Engineer: An arginine stands beside a greasy patch of valine, leucine and tyrosine on our target, a LysR family transcriptional regulator from Pseudomonadota.

The target sequence is: MDRLLSMAVFVSAVEEGSLVSAARRFGLSPSMAGKHVSAIEEQLKVRLLQRSTRKLTLTDVGRSYYTRCKRLLEEYEDANREAQDAQQSVHGILRVAAPTTFGALHLGRVVSNYLAEYHDVSIETR

The starting nanobody is: QVQLVESGGGVVQAGGSLRLSCAASGSFDFIARMAWYRQAPGNVRRLVAAIYSVLGRTNYEDSVRGRFTISRDNAENTVSLQMNSLKPEDTAIYYCNVRYYDSSDKSIEESWGQGTQVTVSS

Structure prediction before any mutation:
Amino acid sequence: MDRLLSMAVFVSAVEEGSLVSAARRFGLSPSMAGKHVSAIEEQLKVRLLQRSTRKLTLTDVGRSYYTRCKRLLEEYEDANREAQDAQQSVHGILRVAAPTTFGALHLGRVVSNYLAEYHDVSIETR
Amino acid sequence: QVQLVESGGGVVQAGGSLRLSCAASGSFDFIARMAWYRQAPGNVRRLVAAIYSVLGRTNYEDSVRGRFTISRDNAENTVSLQMNSLKPEDTAIYYCNVRYYDSSDKSIEESWGQGTQVTVSS
Repeated sequence: MDRLLSMAVFVSAVEEGSLVSAARRFGLSPSMAGKHVSAIEEQLKVRLLQRSTRKLTLTDVGRSYYTRCKRLLEEYEDANREAQDAQQSVHGILRVAAPTTFGALHLGRVVSNYLAEYHDVSIETR
Repeated sequence: QVQLVESGGGVVQAGGSLRLSCAASGSFDFIARMAWYRQAPGNVRRLVAAIYSVLGRTNYEDSVRGRFTISRDNAENTVSLQMNSLKPEDTAIYYCNVRYYDSSDKSIEESWGQGTQVTVSS
């Protein structure tokens, strides 16, 4: 189970207020989205979400983990942008489009596209 | 509990522009998403645009993409919708929506504004 994808699914569930809605964002079944979150819980031996509730409910650990996952996903996107910017600076004269090395794998590309698609409008402040 | 105060609606000619604004206040841990929905007469309420806490991610209904721009001011907890190139089909009641974490309930909650009318005359 890809940990980066599982973190992104968990974060999206919080943002959407629903695992079902998060599953849709990633092209997953609700069952698979649940398995992503359960895989994190099993590996860390913690509970992130309360079960048997109608609303998306976080444990105290889940609330703290969300904050850490948000930072990690933001740093992942920043690292990708820095690498892209460095390549452009080094080859200012060479204008050949090179495929990015980030997001070449299917799962990494899904998370990278998720982060990139939503970012372009919010950058107007600098 | 989060209260929402909307402003900026009105009547405008086709091709014109309006800017909607919505300020969130009250008790919350963090705001996960701010959004605008609209409801035309005889139709269900539908998402127009959303902006998320992580990286300021945005999502737009296809019919408004490129014409509408959602933005948020985190310091003021305010979301805005810049609506350009308005069409009569954009006529609707526009509702502000916020998803936030309530630490006392430990859950993601929603709040809705009262709605503001936008009318685009041809």

How do they meet?

Analyst: Every structure and outcome here is a computed estimate, and none is measured. Numbering runs sequentially along each chain, with no antibody scheme. That arginine is the target's R63. In CDR1, binder D29 pairs with it, while F30 rests against it and the target's V14 and Y66. CDR2 covers the target's acidic E15, E16 and E74, and CDR3 follows the target loop from K55 to L58.

Engineer: After the swaps R57N, T58L and K106A, does binding go down?

Analyst: Yes, predicted binding falls sharply, and no reliable pose remains. In CDR2, binder R57 has a salt bridge to target E15 and a hydrogen bond to Y114, while binder T58 only grazes the target. In CDR3, K106 pairs with target D60. Removing both positive charges may hurt, but no single swap can be blamed.

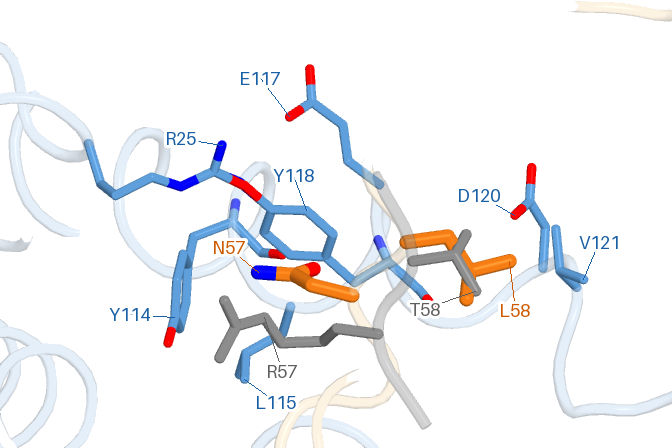
R57N and T58L overlaid on the earlier pose near target R25, Y114 and Y118, with old side chains gray, new ones orange and target residues blue. These views use one predicted model apiece and draw its polar contacts as dashes; the discussion ignores those that don't recur across predictions.

Engineer: Does G56R strengthen or weaken the complex?

Analyst: It is predicted to do neither. This CDR2 glycine only brushes target Y118, and the arginine finds no lasting partner. The starting design remains the incumbent.

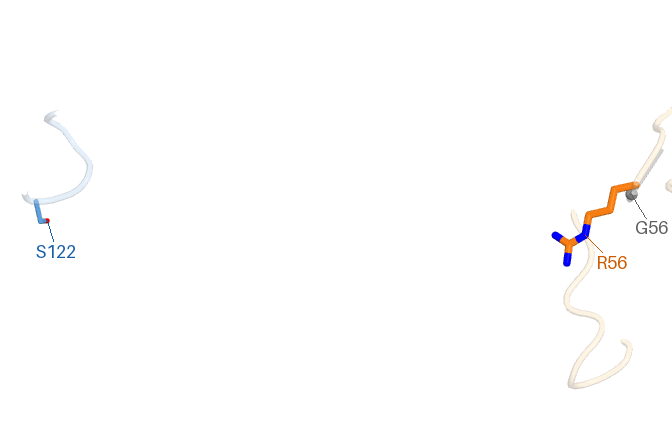
G56R near target S122.

Engineer: Does the I108K mutant outperform the incumbent?

Analyst: No, they perform alike in prediction, so it is set aside. This CDR3 side chain trades contact with target V14 for L56 and still touches G17. Its backbone hydrogen bond to target L56 survives, which may explain the tolerance.

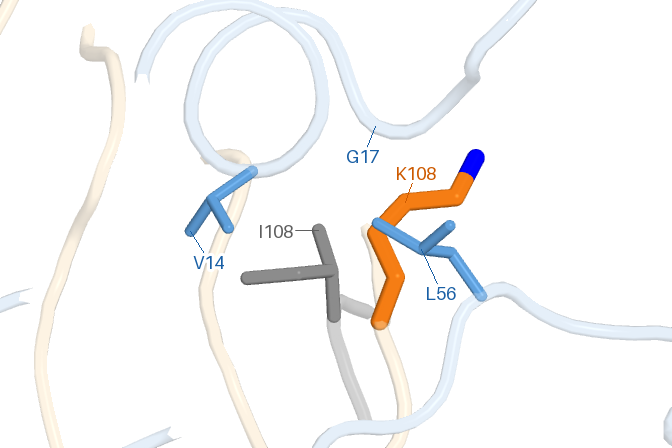
I108K with target V14, G17 and L56.

Engineer: Does binding drop after F30V?

Analyst: Yes, modelled binding drops steeply, with no dependable pose. The binder's phenylalanine spans target V14, R63 and Y66. Valine is also hydrophobic, but probably too short to fill that space.

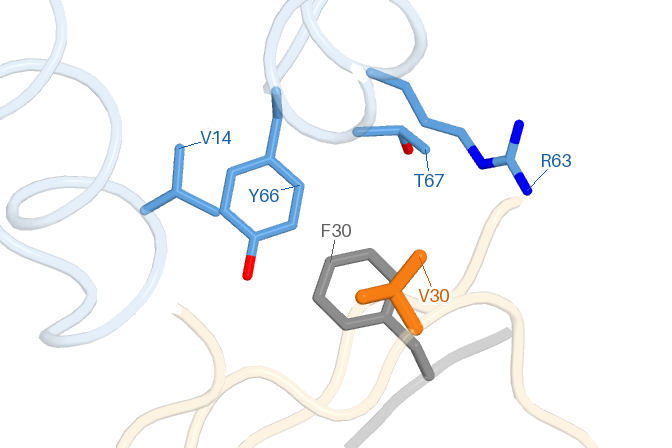
F30V with target V14, R63 and Y66.

Engineer: Does R57L tighten or loosen the complex?

Analyst: It loosens it, by prediction. Leucine cannot make the arginine's bonds to target E15 and Y114, and only skims target R25. The pose shifts, and binder I108 loses its backbone bond to target L56. Those losses seem to outweigh removing a positive charge from beside R25.

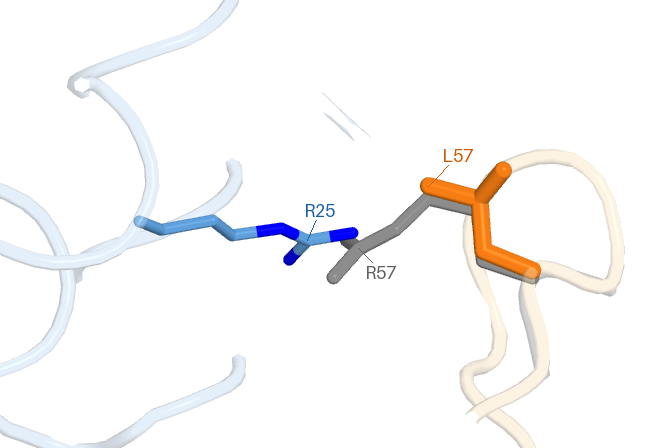
R57L near target R25, with the old binder overlaid on the new pose.

Engineer: Does the S107G mutant beat the incumbent?

Analyst: No, it is predicted to fall far behind, with no trustworthy pose. The serine merely leans on target K55, which hardly explains so large a loss. Perhaps glycine makes CDR3 too flexible between two residues that bond to the target's backbone.

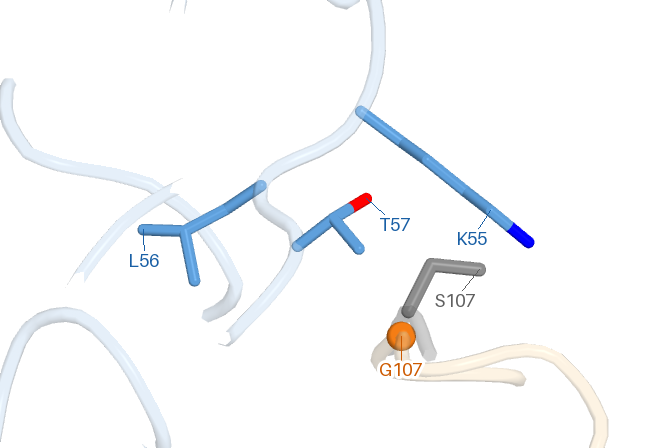
S107G beside target K55, L56 and T57.

Engineer: With G56R, R99I and I108K together, does binding go down?

Analyst: No, predicted binding goes up instead, and this becomes the incumbent. In CDR3, I99 still rests on target E16 but gives up the arginine's salt bridge and hydrogen bond. Binder F30 gains contact with target L58, while binder R57 lets go of target Y114. The other swaps are neutral alone, which suggests R99I contributes, but it is never tried by itself.

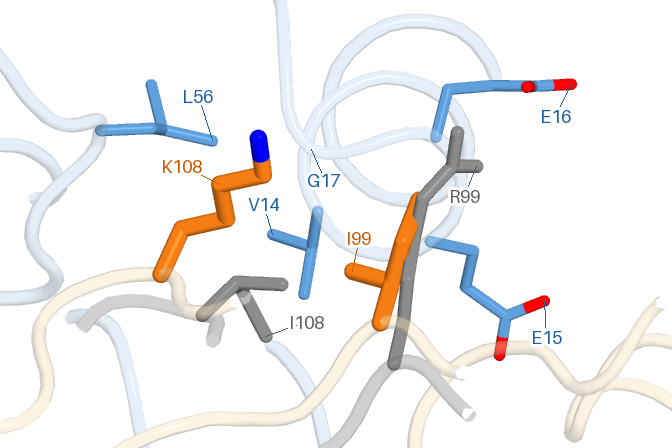
I108K and R99I with target V14, E16, G17 and L56.

Engineer: Does K106E strengthen or weaken the complex?

Analyst: It weakens it greatly in the prediction, leaving the pose uncertain. The incumbent's lysine lies against target L58 and R63 and bonds to L58's backbone. Glutamate brings negative charge near target D60, so repulsion is a plausible cause.

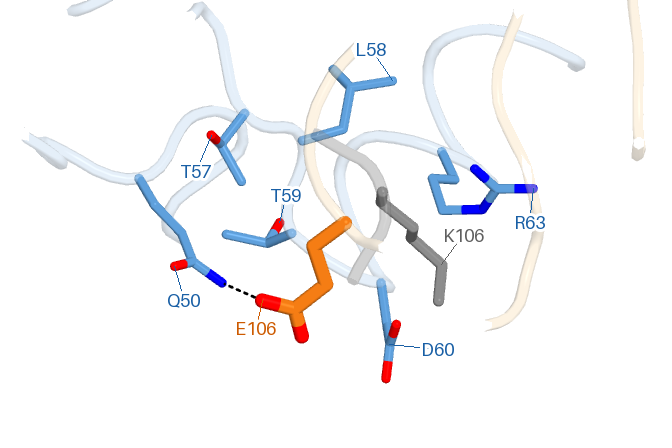
K106E with target L58, D60 and R63.

Engineer: Does the mutant with Y52D, V54L and E109D outperform the incumbent?

Analyst: No, it is expected to underperform badly, with no settled pose. In CDR2, Y52 covers target E15 and E16, and V54 touches target V11, E15 and K70. In CDR3, E109 pairs with target K55. An aspartate facing two glutamates looks unfavorable, though these swaps cannot be separated here.

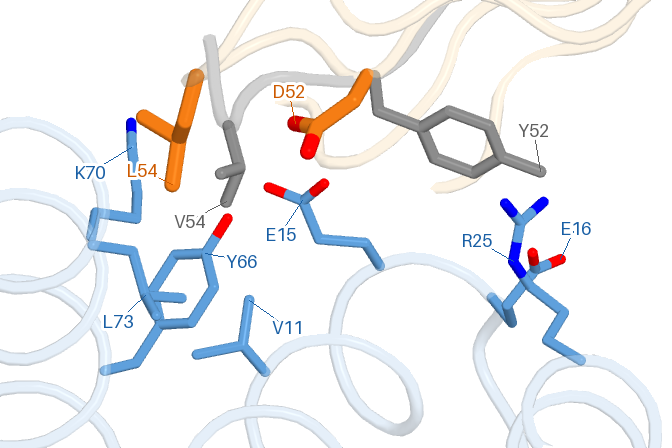
V54L and Y52D overlaid on the earlier pose near target E15, E16 and K70.

Engineer: After Y52K, L55H and S107Q, does binding decline?

Analyst: Yes, computed binding declines heavily, and no convincing pose emerges. Binder Y52 hydrogen-bonds to target E16 and R25, binder L55 lies on target E74 and E77, and binder S107 touches target K55 and T57. Lysine might suit the glutamates, but it lacks tyrosine's flat ring. Any of these swaps could be responsible.

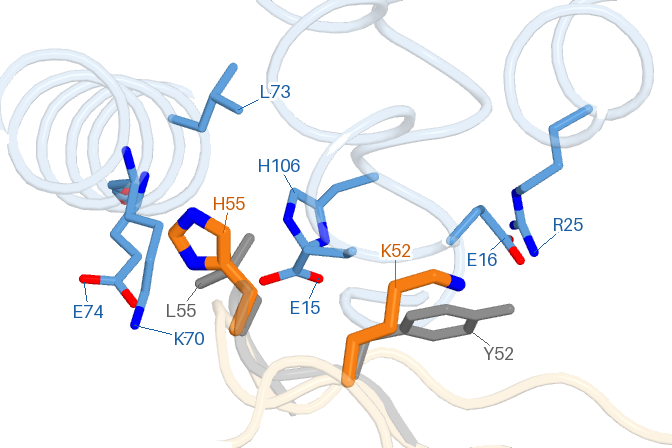
Y52K and L55H overlaid on the earlier pose near target E15, E16 and E74.

Engineer: Does the reversal K108I strengthen or weaken the complex?

Analyst: Neither, by prediction, so the lysine stays. Isoleucine regains target V14, while binder F30 loses target L58. The backbone bond to target L56 holds with either side chain.

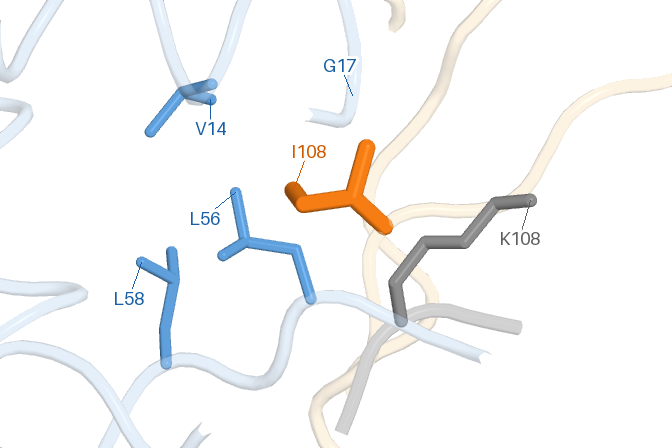
K108I with target V14, G17 and L56.

Engineer: Does the Y101K mutant bind better than the incumbent?

Analyst: No, it is predicted to bind far worse, with no reliable pose. This CDR3 tyrosine sits against target V14 and L58 and hydrogen-bonds to V14's backbone. A flexible, charged lysine probably covers that greasy patch poorly.

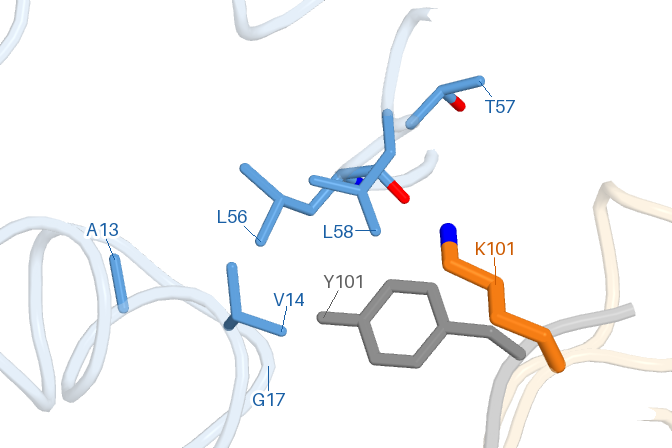
Y101K overlaid on the earlier pose near target V14 and L58.

Engineer: Does binding fall after K106Y?

Analyst: No, modelled binding rises, making this the incumbent. Tyrosine keeps the backbone bond to target L58 and the contacts with L58 and R63, and also lies against D60. Positive charge is apparently dispensable here, and a broad, neutral ring may cover this surface better.

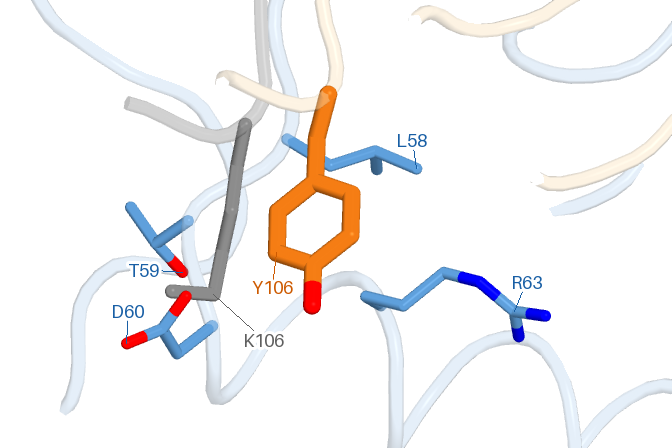
K106Y with target L58, D60 and R63.

Engineer: Do D29S, L55K and K108I together strengthen or weaken the complex?

Analyst: They weaken it greatly, by prediction. Binder S29 has only a hydrogen bond to target R63 in place of the salt bridge. Binder K55 gains a salt bridge to target D78 but loses contact with E77 and L115. Since K108I is neutral in the earlier background, suspicion falls on the other two, without separating them.

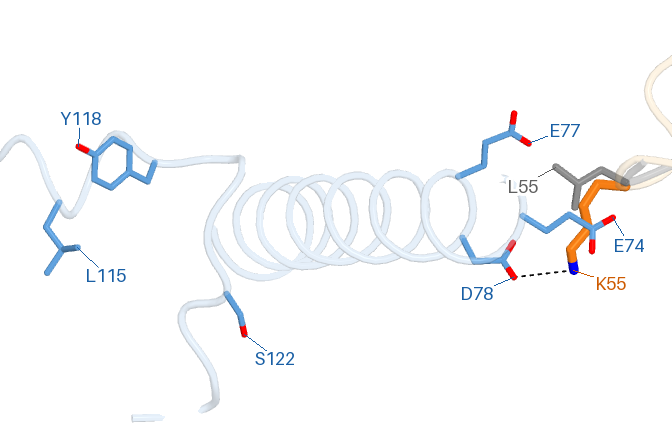
L55K with target E74, E77, D78 and L115.

Engineer: Does the F30Y mutant outperform the incumbent?

Analyst: No, it underperforms by a wide predicted margin. Tyrosine keeps target Y66 but loses V14, L58 and R63. The added hydroxyl may be too bulky or polar for the spot. Taken with valine's result, this suggests a close fit to phenylalanine.

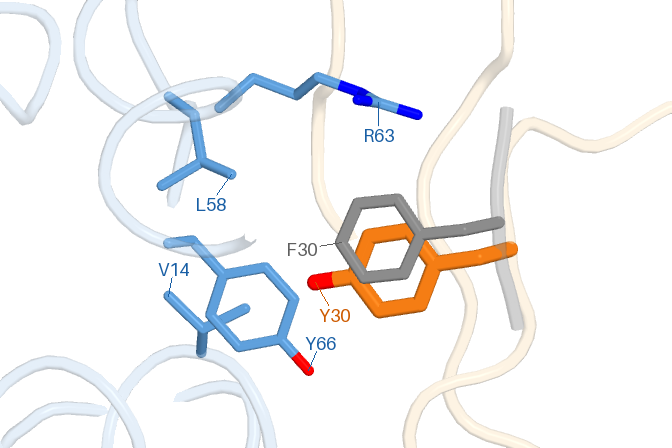
F30Y with target V14, L58, R63 and Y66.

Engineer: After L55R, does binding go down?

Analyst: No, predicted binding goes up, and the swap joins the incumbent. Arginine gives up leucine's contacts with target E77 and L115, but keeps the backbone bond to E74 and forms salt bridges with both E74 and D78. Its broad charged tip may suit this acidic helix better than lysine, which pairs only with D78, though that mutant has other swaps too.

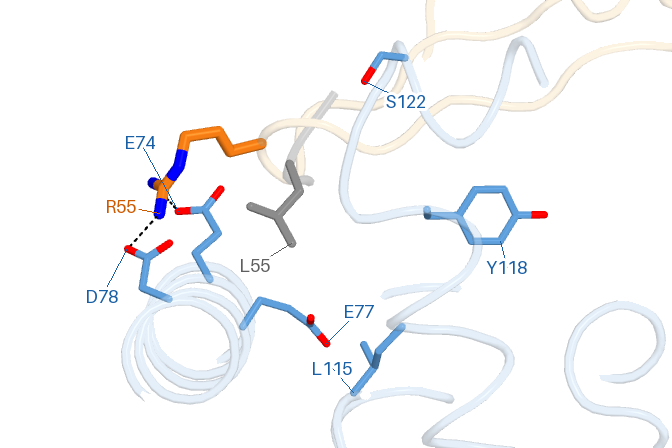
L55R with target E74, E77 and D78.

Engineer: Does V54L strengthen or weaken the complex?

Analyst: It is expected to do neither, so valine stays. Leucine shifts its side-chain contact from target E15 to E74, keeping K70 and the backbone bond to E15. That hints that V54L is not the main problem in the earlier mutant with Y52D and E109D, although the background differs.

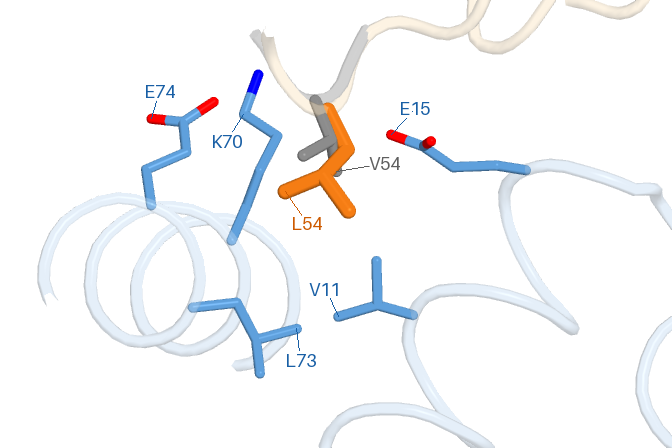
V54L with target E15, K70 and E74.

Engineer: Which design is best overall?

Analyst: The one carrying L55R, G56R, R99I, K106Y and I108K. It is predicted to bind far better than the start, with a confidently modelled interface.

Its sequence is: QVQLVESGGGVVQAGGSLRLSCAASGSFDFIARMAWYRQAPGNVRRLVAAIYSVRRRTNYEDSVRGRFTISRDNAENTVSLQMNSLKPEDTAIYYCNVIYYDSSDYSKEESWGQGTQVTVSS

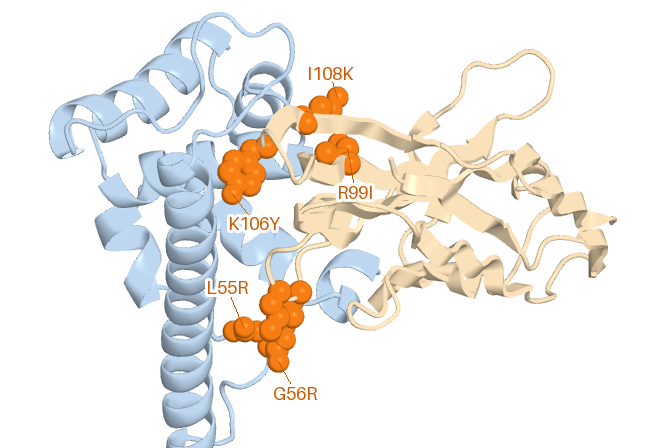
The final complex, with the target pale blue, the binder pale orange and side chains that differ from the start as orange spheres.

Engineer: What does this target want from a binder?

Analyst: The predictions favor aromatic cover around the target's V14, L58 and R63, from phenylalanine at binder position 30 and tyrosines at 101 and 106. They favor arginine at binder 55, facing target E74 and D78. Arginine at binder 57 beats leucine in the starting design, though its contacts fade later.

The best design also has binder D29 paired with target R63, Y52 and I99 against target E16, and E109 paired with target K55, but none of these is tested alone. Backbone bonds from binder 106 and 108 hold CDR3 along the target loop. Binder positions 54, 56 and 108 tolerate the alternatives tried singly.

The predictions argue against valine or tyrosine at binder 30, lysine at 101, glycine at 107, and an acid at 106, next to the target's D60.